Designing a nanobody against an ArsR/SmtB family transcription factor

The target is a metalloregulator ArsR/SmtB family transcription factor from Pseudomonadota: MGALTDRERAHETARFLKVLANENRLMVLCSLNDGELTVGALHQRVPLSQSALSQHLAVLRREGFVITRREAQTIYYRIAEPRVHQLMPVVCDLFSDPT

The starting nanobody, numbered sequentially along its chain, is: QVQLQESGGGSVQAGGSLTLSCAASGYSFEDQTFGWFRQAPGKENEGVAAIGRFSFFTTYADSVKGRFTISRDNAKDTVYLRMNSLKPEDTAIYYCASWDIDLDTDKVYDYWGQGTQVTVSS

This is the structural model for those sequences.
Amino acid sequence: MGALTDRERAHETARFLKVLANENRLMVLCSLNDGELTVGALHQRVPLSQSALSQHLAVLRREGFVITRREAQTIYYRIAEPRVHQLMPVVCDLFSDPT
Amino acid sequence: QVQLQESGGGSVQAGGSLTLSCAASGYSFEDQTFGWFRQAPGKENEGVAAIGRFSFFTTYADSVKGRFTISRDNAKDTVYLRMNSLKPEDTAIYYCASWDIDLDTDKVYDYWGQGTQVTVSS
Repeated sequence: MGALTDRERAHETARFLKVLANENRLMVLCSLNDGELTVGALHQRVPLSQSALSQHLAVLRREGFVITRREAQTIYYRIAEPRVHQLMPVVCDLFSDPT
Repeated sequence: QVQLQESGGGSVQAGGSLTLSCAASGYSFEDQTFGWFRQAPGKENEGVAAIGRFSFFTTYADSVKGRFTISRDNAKDTVYLRMNSLKPEDTAIYYCASWDIDLDTDKVYDYWGQGTQVTVSS
């Protein structure tokens, strides 16, 4: 296995951006910018049914964007992927312009 | 059809090491995301590690970070989990899994191996 070609890198970058190119997943990730949240806390911040939220969280988890931890009966979600950590503050600030 | 077969499980003393292997066959190996999951007695299935297509990302559960390493060898169609500094709480059945997501529909397609037992004695 050699180094990735430019085309392979572009393909994976486009897929990374496609995961982000969903308004519901963007709202979830922006809610997680400042730290981990429970599913209940996410549900208060994102206007989705619980089943729809769970589906988007499953996509984010399976693409490596978020991970979970369990504390007793509570599950917390947090951003795991370093590039998501770097990108989301910028992206979310652009959409949160107070002017 | 993707088929996954784990191997390398067994018994080891605490502090020891094991490497699990997951041989994959079916569709193009390099186009798949792989992960290792484990289920300890009386506990829910938990994700341990994942590796993206072309190793573009790796993730680890907090409980194994720094001790476990996931890797893939596209020439051998095999995913590995190198487990160092093993603890009794790592005792579980370990499953290899593969998945893809259709980002137009967000439908997840996943495949699972049969599992391999890892037992860590104190």

All structures and effects on binding below are computed predictions, presumably sensible but never measured.

Applied to this binder, G52Y/S55R/I101V is predicted to help binding, and it becomes the parent sequence. In CDR2, two previously idle positions reach the target: Y52 lies against its E63 and G64, and R55 against its M1. In CDR3, V101 keeps the backbone hydrogen bond to target R15 but leaves target R62. The tyrosine plausibly fills space that glycine left empty, though no swap is tested alone.

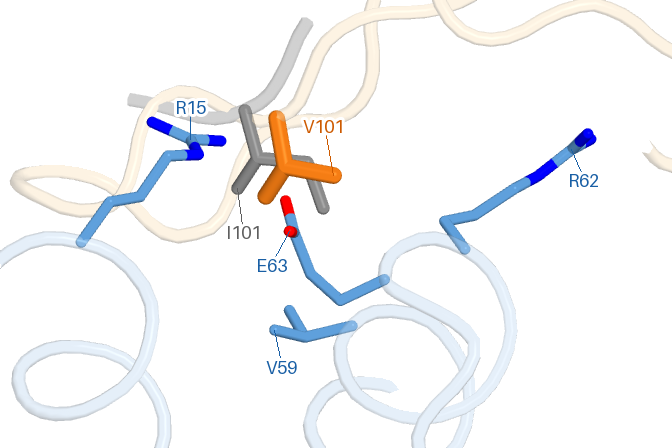
I101V beside target R15, V59, R62 and E63, with the old side chain gray, the new one orange and target residues blue. Each close-up shows one of several predicted models, with close polar atoms joined by dashes; the text counts only contacts that most of the models share.

If F54Y/R55L/W99Y is engineered in, the target is expected to find the binder a looser partner. Position 54 moves from target E12 and R83 to F16, and position 55 from target M1 to R83. Y99 still touches target R62 but lacks the tryptophan's hydrogen bond to its backbone, which may be part of the cost.

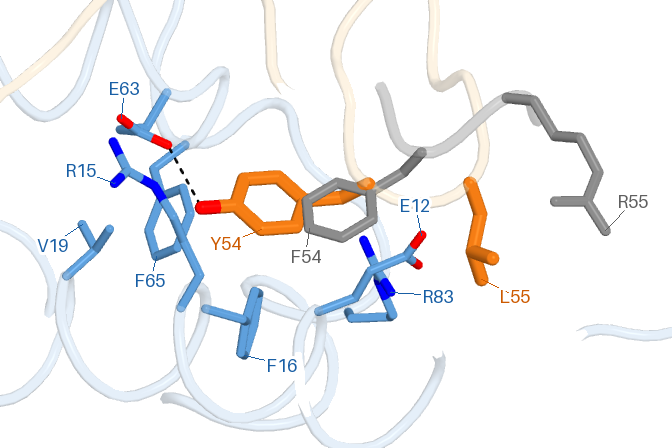
F54Y and R55L near target E12, F16 and R83.

The R55K/D100G/V101I mutant is predicted to bind far less tightly than the parent sequence. It has no reliable placement, so its contacts cannot be read. The swaps remove the binder's D100 salt bridge to target R15, but glycine could also loosen CDR3 right beside its backbone bond to that arginine.

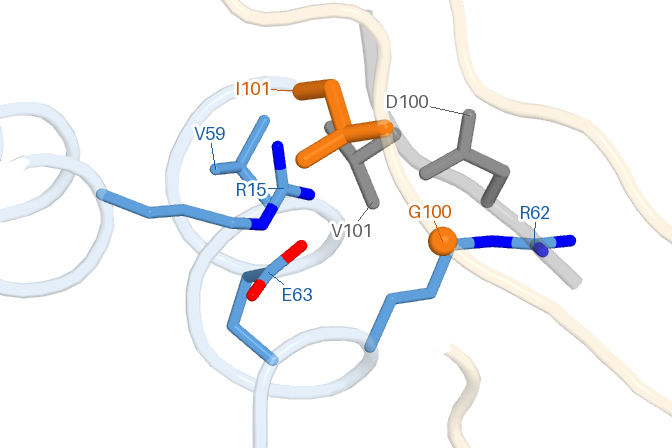
V101I and D100G near target R15, V59, R62 and E63.

Following R55W/F57Y/W99Q/V101E, the modelled complex is much less stable, with no convincing docking. The binder loses its indole against target R62, and a carboxylate replaces the valine beside target V59 and E63, where burial and like charge would probably both be costly.

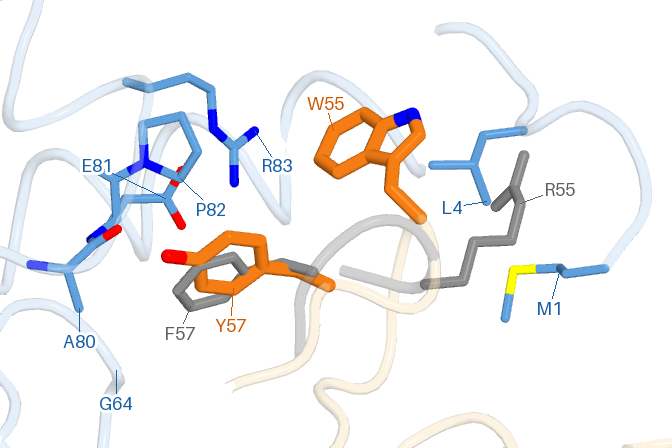
R55W and F57Y overlaid on the parent's pose, near target M1, G64, E81 and P82.

If the binder takes on Y52G/R55G/F57I, its predicted engagement is severely impaired, and its position becomes uncertain. The glycines strip away side chains that covered target E63, G64 and M1, and they may also leave CDR2 too flexible.

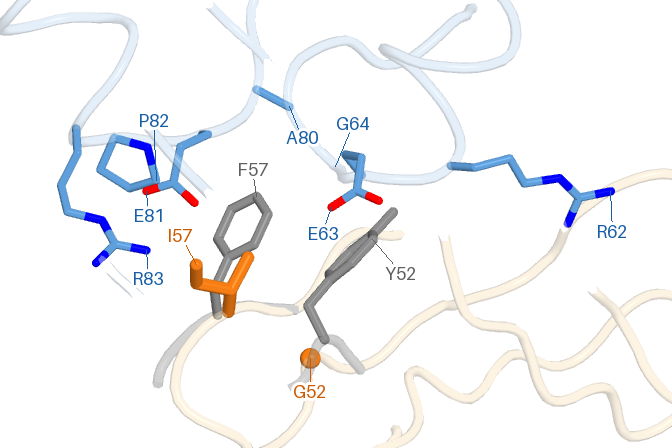
F57I and Y52G overlaid on the parent's pose, near target E63, G64, E81 and P82.

Applied to the parent sequence, F54I/F56I/L103A/D110Y is predicted to be very detrimental, leaving no trustworthy binding mode. The swaps remove the rings against target R83, the salt bridge to target R62 and the leucine lying across target R15, K18 and V19. Alanine is probably too short for that helix surface, but the causes cannot be separated.

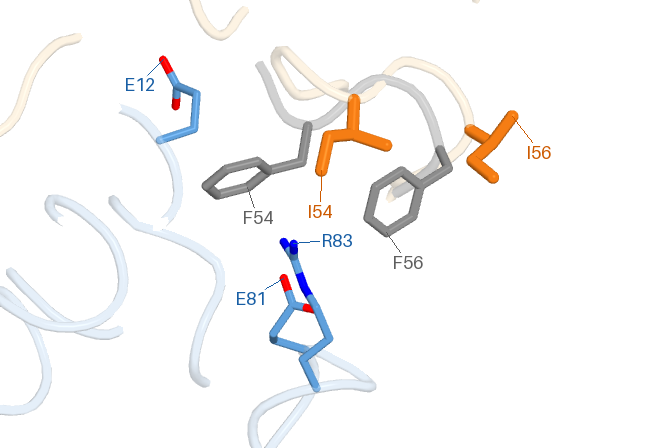
F54I and F56I overlaid on the parent's pose, near target E12, E81 and R83.

With T33Y/F57L/D110Y built in, the target is expected to find a tighter partner, and this becomes the parent sequence. Where threonine made no lasting contact, Y33 in CDR1 rests on target E63 and hydrogen-bonds to it. L57 keeps target G64 and E81 while releasing A80 and P82. Y110 trades a salt bridge for packing against target R62, a pairing that suits arginine's flat face.

Elsewhere, binder Y52 gains a hydrogen bond to the target's R61 backbone, and binder T105 and D106 gain backbone bonds with target Q55. The binder's D100 bridge to target R15 also disappears, so neither lost charge pair seems essential.

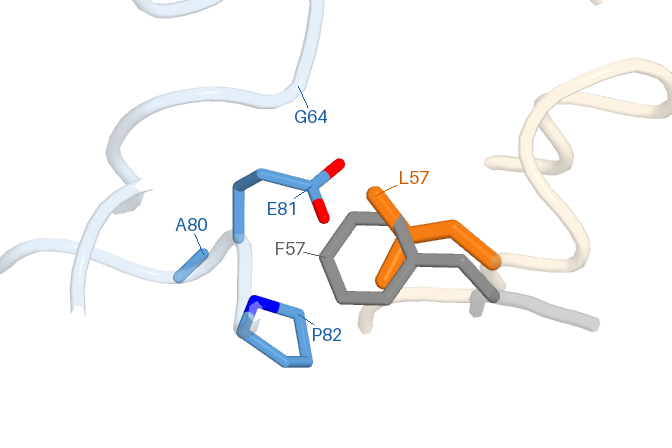
F57L near target G64, A80, E81 and P82.

The Q32L/F54G/K107R mutant is computed to bind about as tightly as the parent sequence, which stays in place. Position 32 remains off the interface, and either basic residue at 107 only grazes target Q55. G54 gives up the ring's packing on target L4 and E12, suggesting that this contact contributes little.

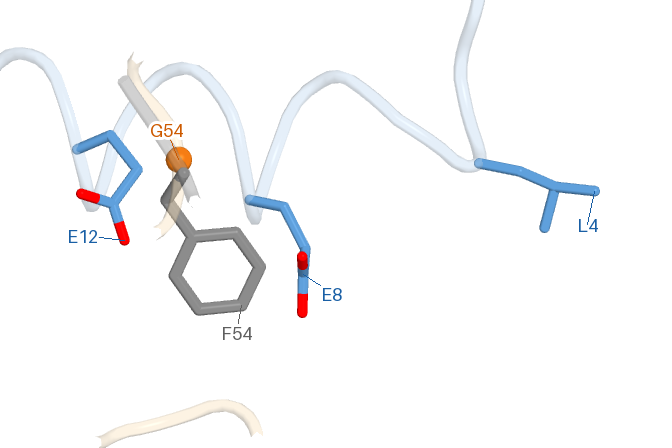
F54G near target L4, E8 and E12.

Following W99E/V101Q/V108L, the complex is predicted to be far less stable, and no clear arrangement emerges. In the parent, all three side chains gather around target R62, with the valines also touching target A58 and V59. Polar replacements and a longer leucine probably fit this snug patch poorly.

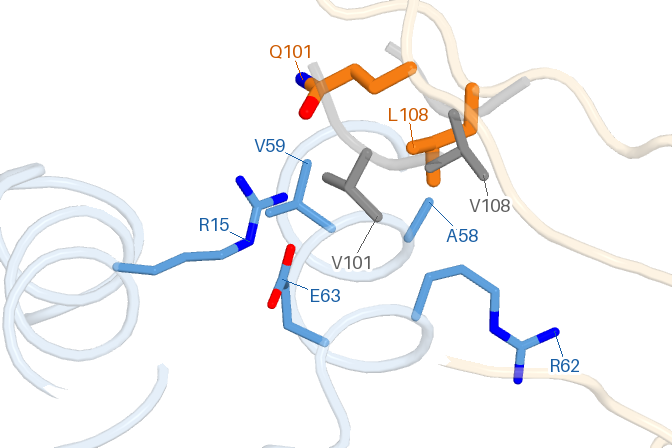
V101Q and V108L overlaid on the parent's pose, near target A58, V59, R62 and E63.

If the binder takes on Y52G/D106G/V108I, its engagement is expected to suffer badly, with no dependable structure to inspect. Gone are the tyrosine that bonded to the target's R61 backbone and the aspartate that paired with its R25. Lost packing and a new glycine in each loop are plausible causes.

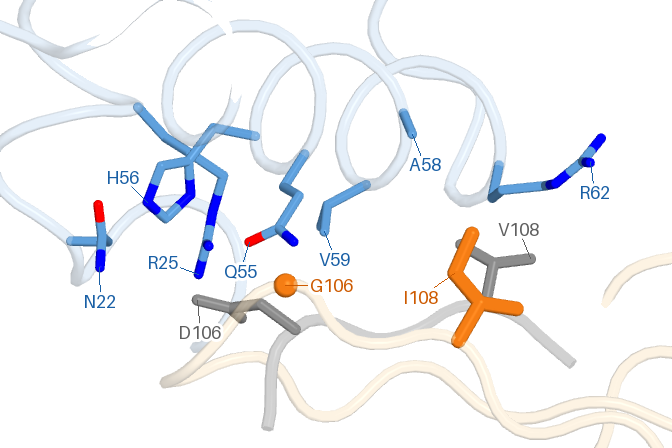
D106G and V108I near target R25, Q55, A58, V59 and R62.

Applied to this binder, F56L/T105S/D106S is predicted to be roughly neutral, and it is not kept. L56 lets go of target M1 and L4, and both serines lose the backbone bonds with target Q55. S106 merely brushes target R25, the aspartate's salt bridge partner. The contacts do not explain why these losses cost so little.

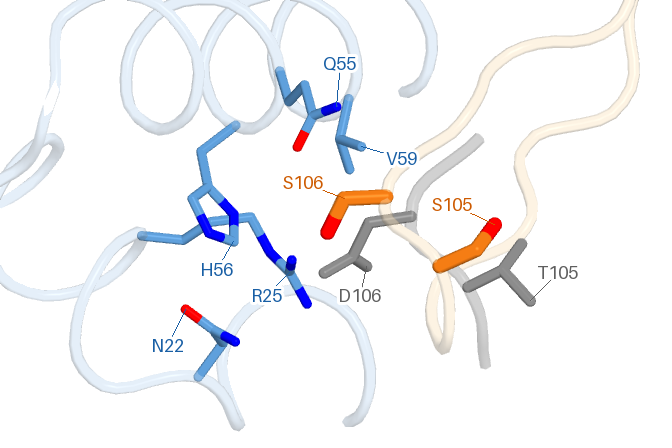
D106S and T105S near target R25, Q55, H56 and V59.

If F54D/R55K/F56G/L57I is engineered in, the target is expected to find a much looser partner. In the current parent, R55 forms a salt bridge with target E63 and backbone hydrogen bonds with target E63 and R83. K55 keeps none of these, suggesting that charge alone cannot replace arginine's forked hydrogen-bonding group. D54 puts an acid near target E12, G56 loses contact, and I57 shifts from target G64 toward P82. CDR3 also loses its bonds with target Q55.

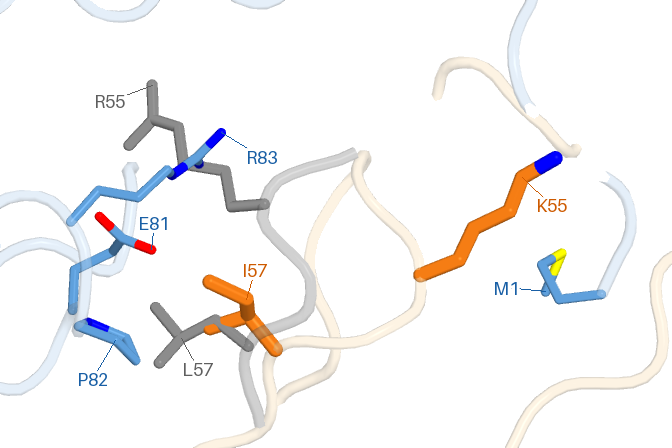
R55K and L57I near target M1, E81, P82 and R83, with the parent overlaid on the new pose.

The Y33N/Y52G/F54Y mutant is predicted to bind less tightly than the parent sequence. Y54 touches target L4 and E12 just as phenylalanine did. N33, however, loses target E63, and G52 abandons target R61, E63 and G64, so the missing tyrosines are the likelier explanation.

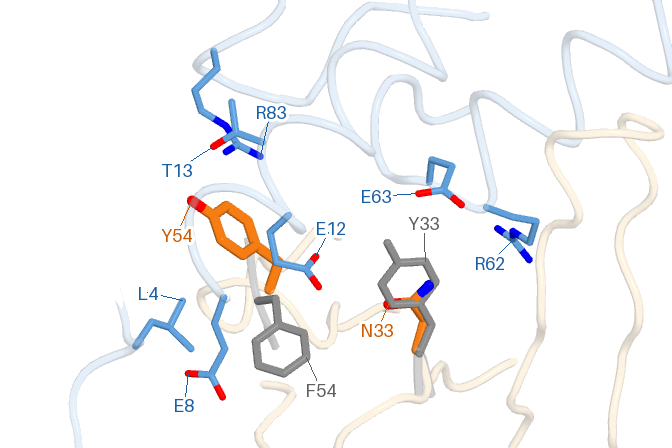
F54Y and Y33N near target L4, E12, R62 and E63.

Following Y52W/F54S/L103N, the modelled complex is much less stable, and the binder cannot be placed with confidence. Tryptophan is bulkier than tyrosine and lacks its hydroxyl, so it may fit poorly at target R61. Asparagine is probably a poor substitute for leucine against target V19 and the aliphatic stems of target R15 and K18.

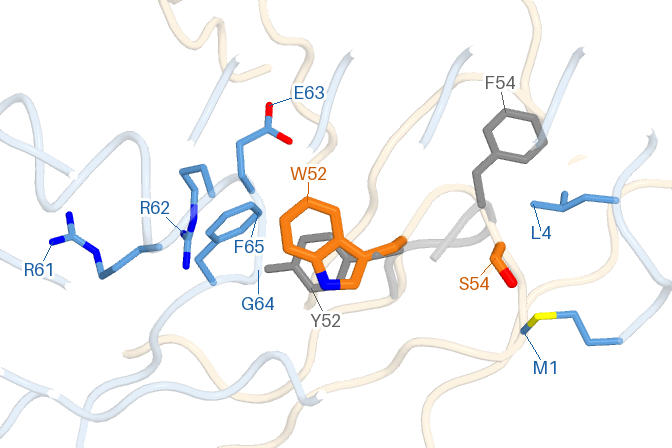
Y52W and F54S overlaid on the parent's pose, near target L4, R61, E63 and G64.

If the binder takes on S28T/Q32L/F54G/D100Y, its engagement is predicted to be enhanced, and these swaps are kept. T28, L32 and Y100 make no lasting target contact, and G54 only skims target L4 and E12. The new contacts come from the binder's unchanged D31, which hydrogen-bonds to target H11 and leans on target R15, despite nearing the like charge of target E12. An indirect change in loop shape seems plausible. Q32L/F54G was neutral alongside K107R, which hints at a role for S28T or D100Y without isolating either.

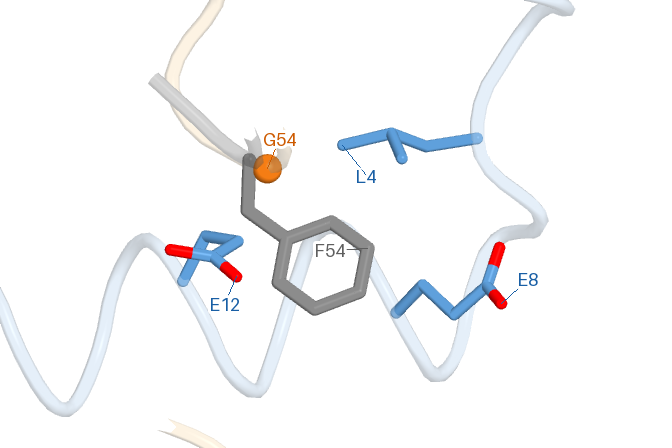
F54G near target L4, E8 and E12.

Applied to this new parent, R55I/L57F/T59L/V108P is predicted to be strongly detrimental, giving no credible docking. Isoleucine cannot reproduce the arginine's salt bridges to target E63 and E81, and proline may distort CDR3 where valine met target A58 and R62. F57 was accommodated earlier and T59 hardly reached the target, so those swaps are weaker suspects.

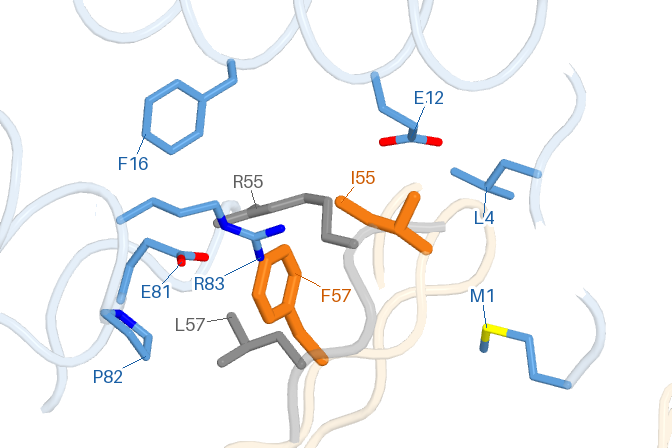
R55I and L57F overlaid on the parent's pose, near target M1, E81, P82 and R83.

The best design overall carries S28T/Q32L/T33Y/G52Y/F54G/S55R/F57L/D100Y/I101V/D110Y and is predicted to bind far better than the starting nanobody: QVQLQESGGGSVQAGGSLTLSCAASGYTFEDLYFGWFRQAPGKENEGVAAIYRGRFLTTYADSVKGRFTISRDNAKDTVYLRMNSLKPEDTAIYYCASWYVDLDTDKVYYYWGQGTQVTVSS

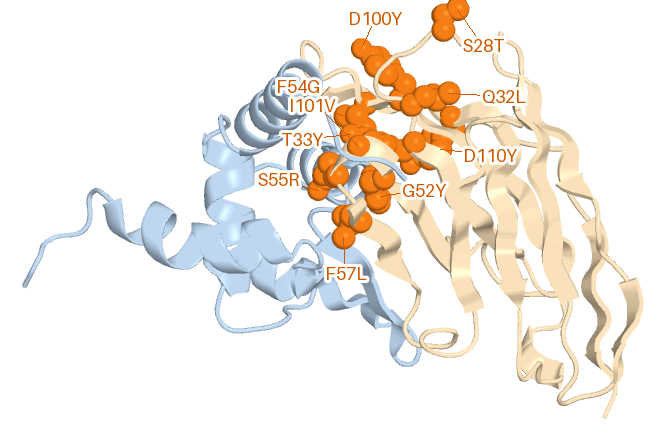
The final complex, with the target pale blue, the binder pale orange and side chains that differ from the start as orange spheres.

The predictions favor a binder that surrounds the target's R61 to G64 stretch with aromatic side chains, most also donating hydrogen bonds: tyrosines at 33, 52 and 110, and tryptophan at 99. They favor arginine at 55 for target E63 and E81, compact valines at 101 and 108 against the helix bearing target V59, and leucine at 103 against target V19. Binder D31, E44 and D62 add salt bridges to target R15, R70 and R78, respectively, though none is tested by a swap.

The binder's rings at 54 and 56 look more negotiable, and serines appear tolerated at 105 and 106. Since every mutant combines swaps, these preferences are inferences. With that caveat, the predictions argue against glycine or tryptophan at 52, replacing binder R55 or W99, polar side chains at 101 or 103, and extra bulk or proline at 108.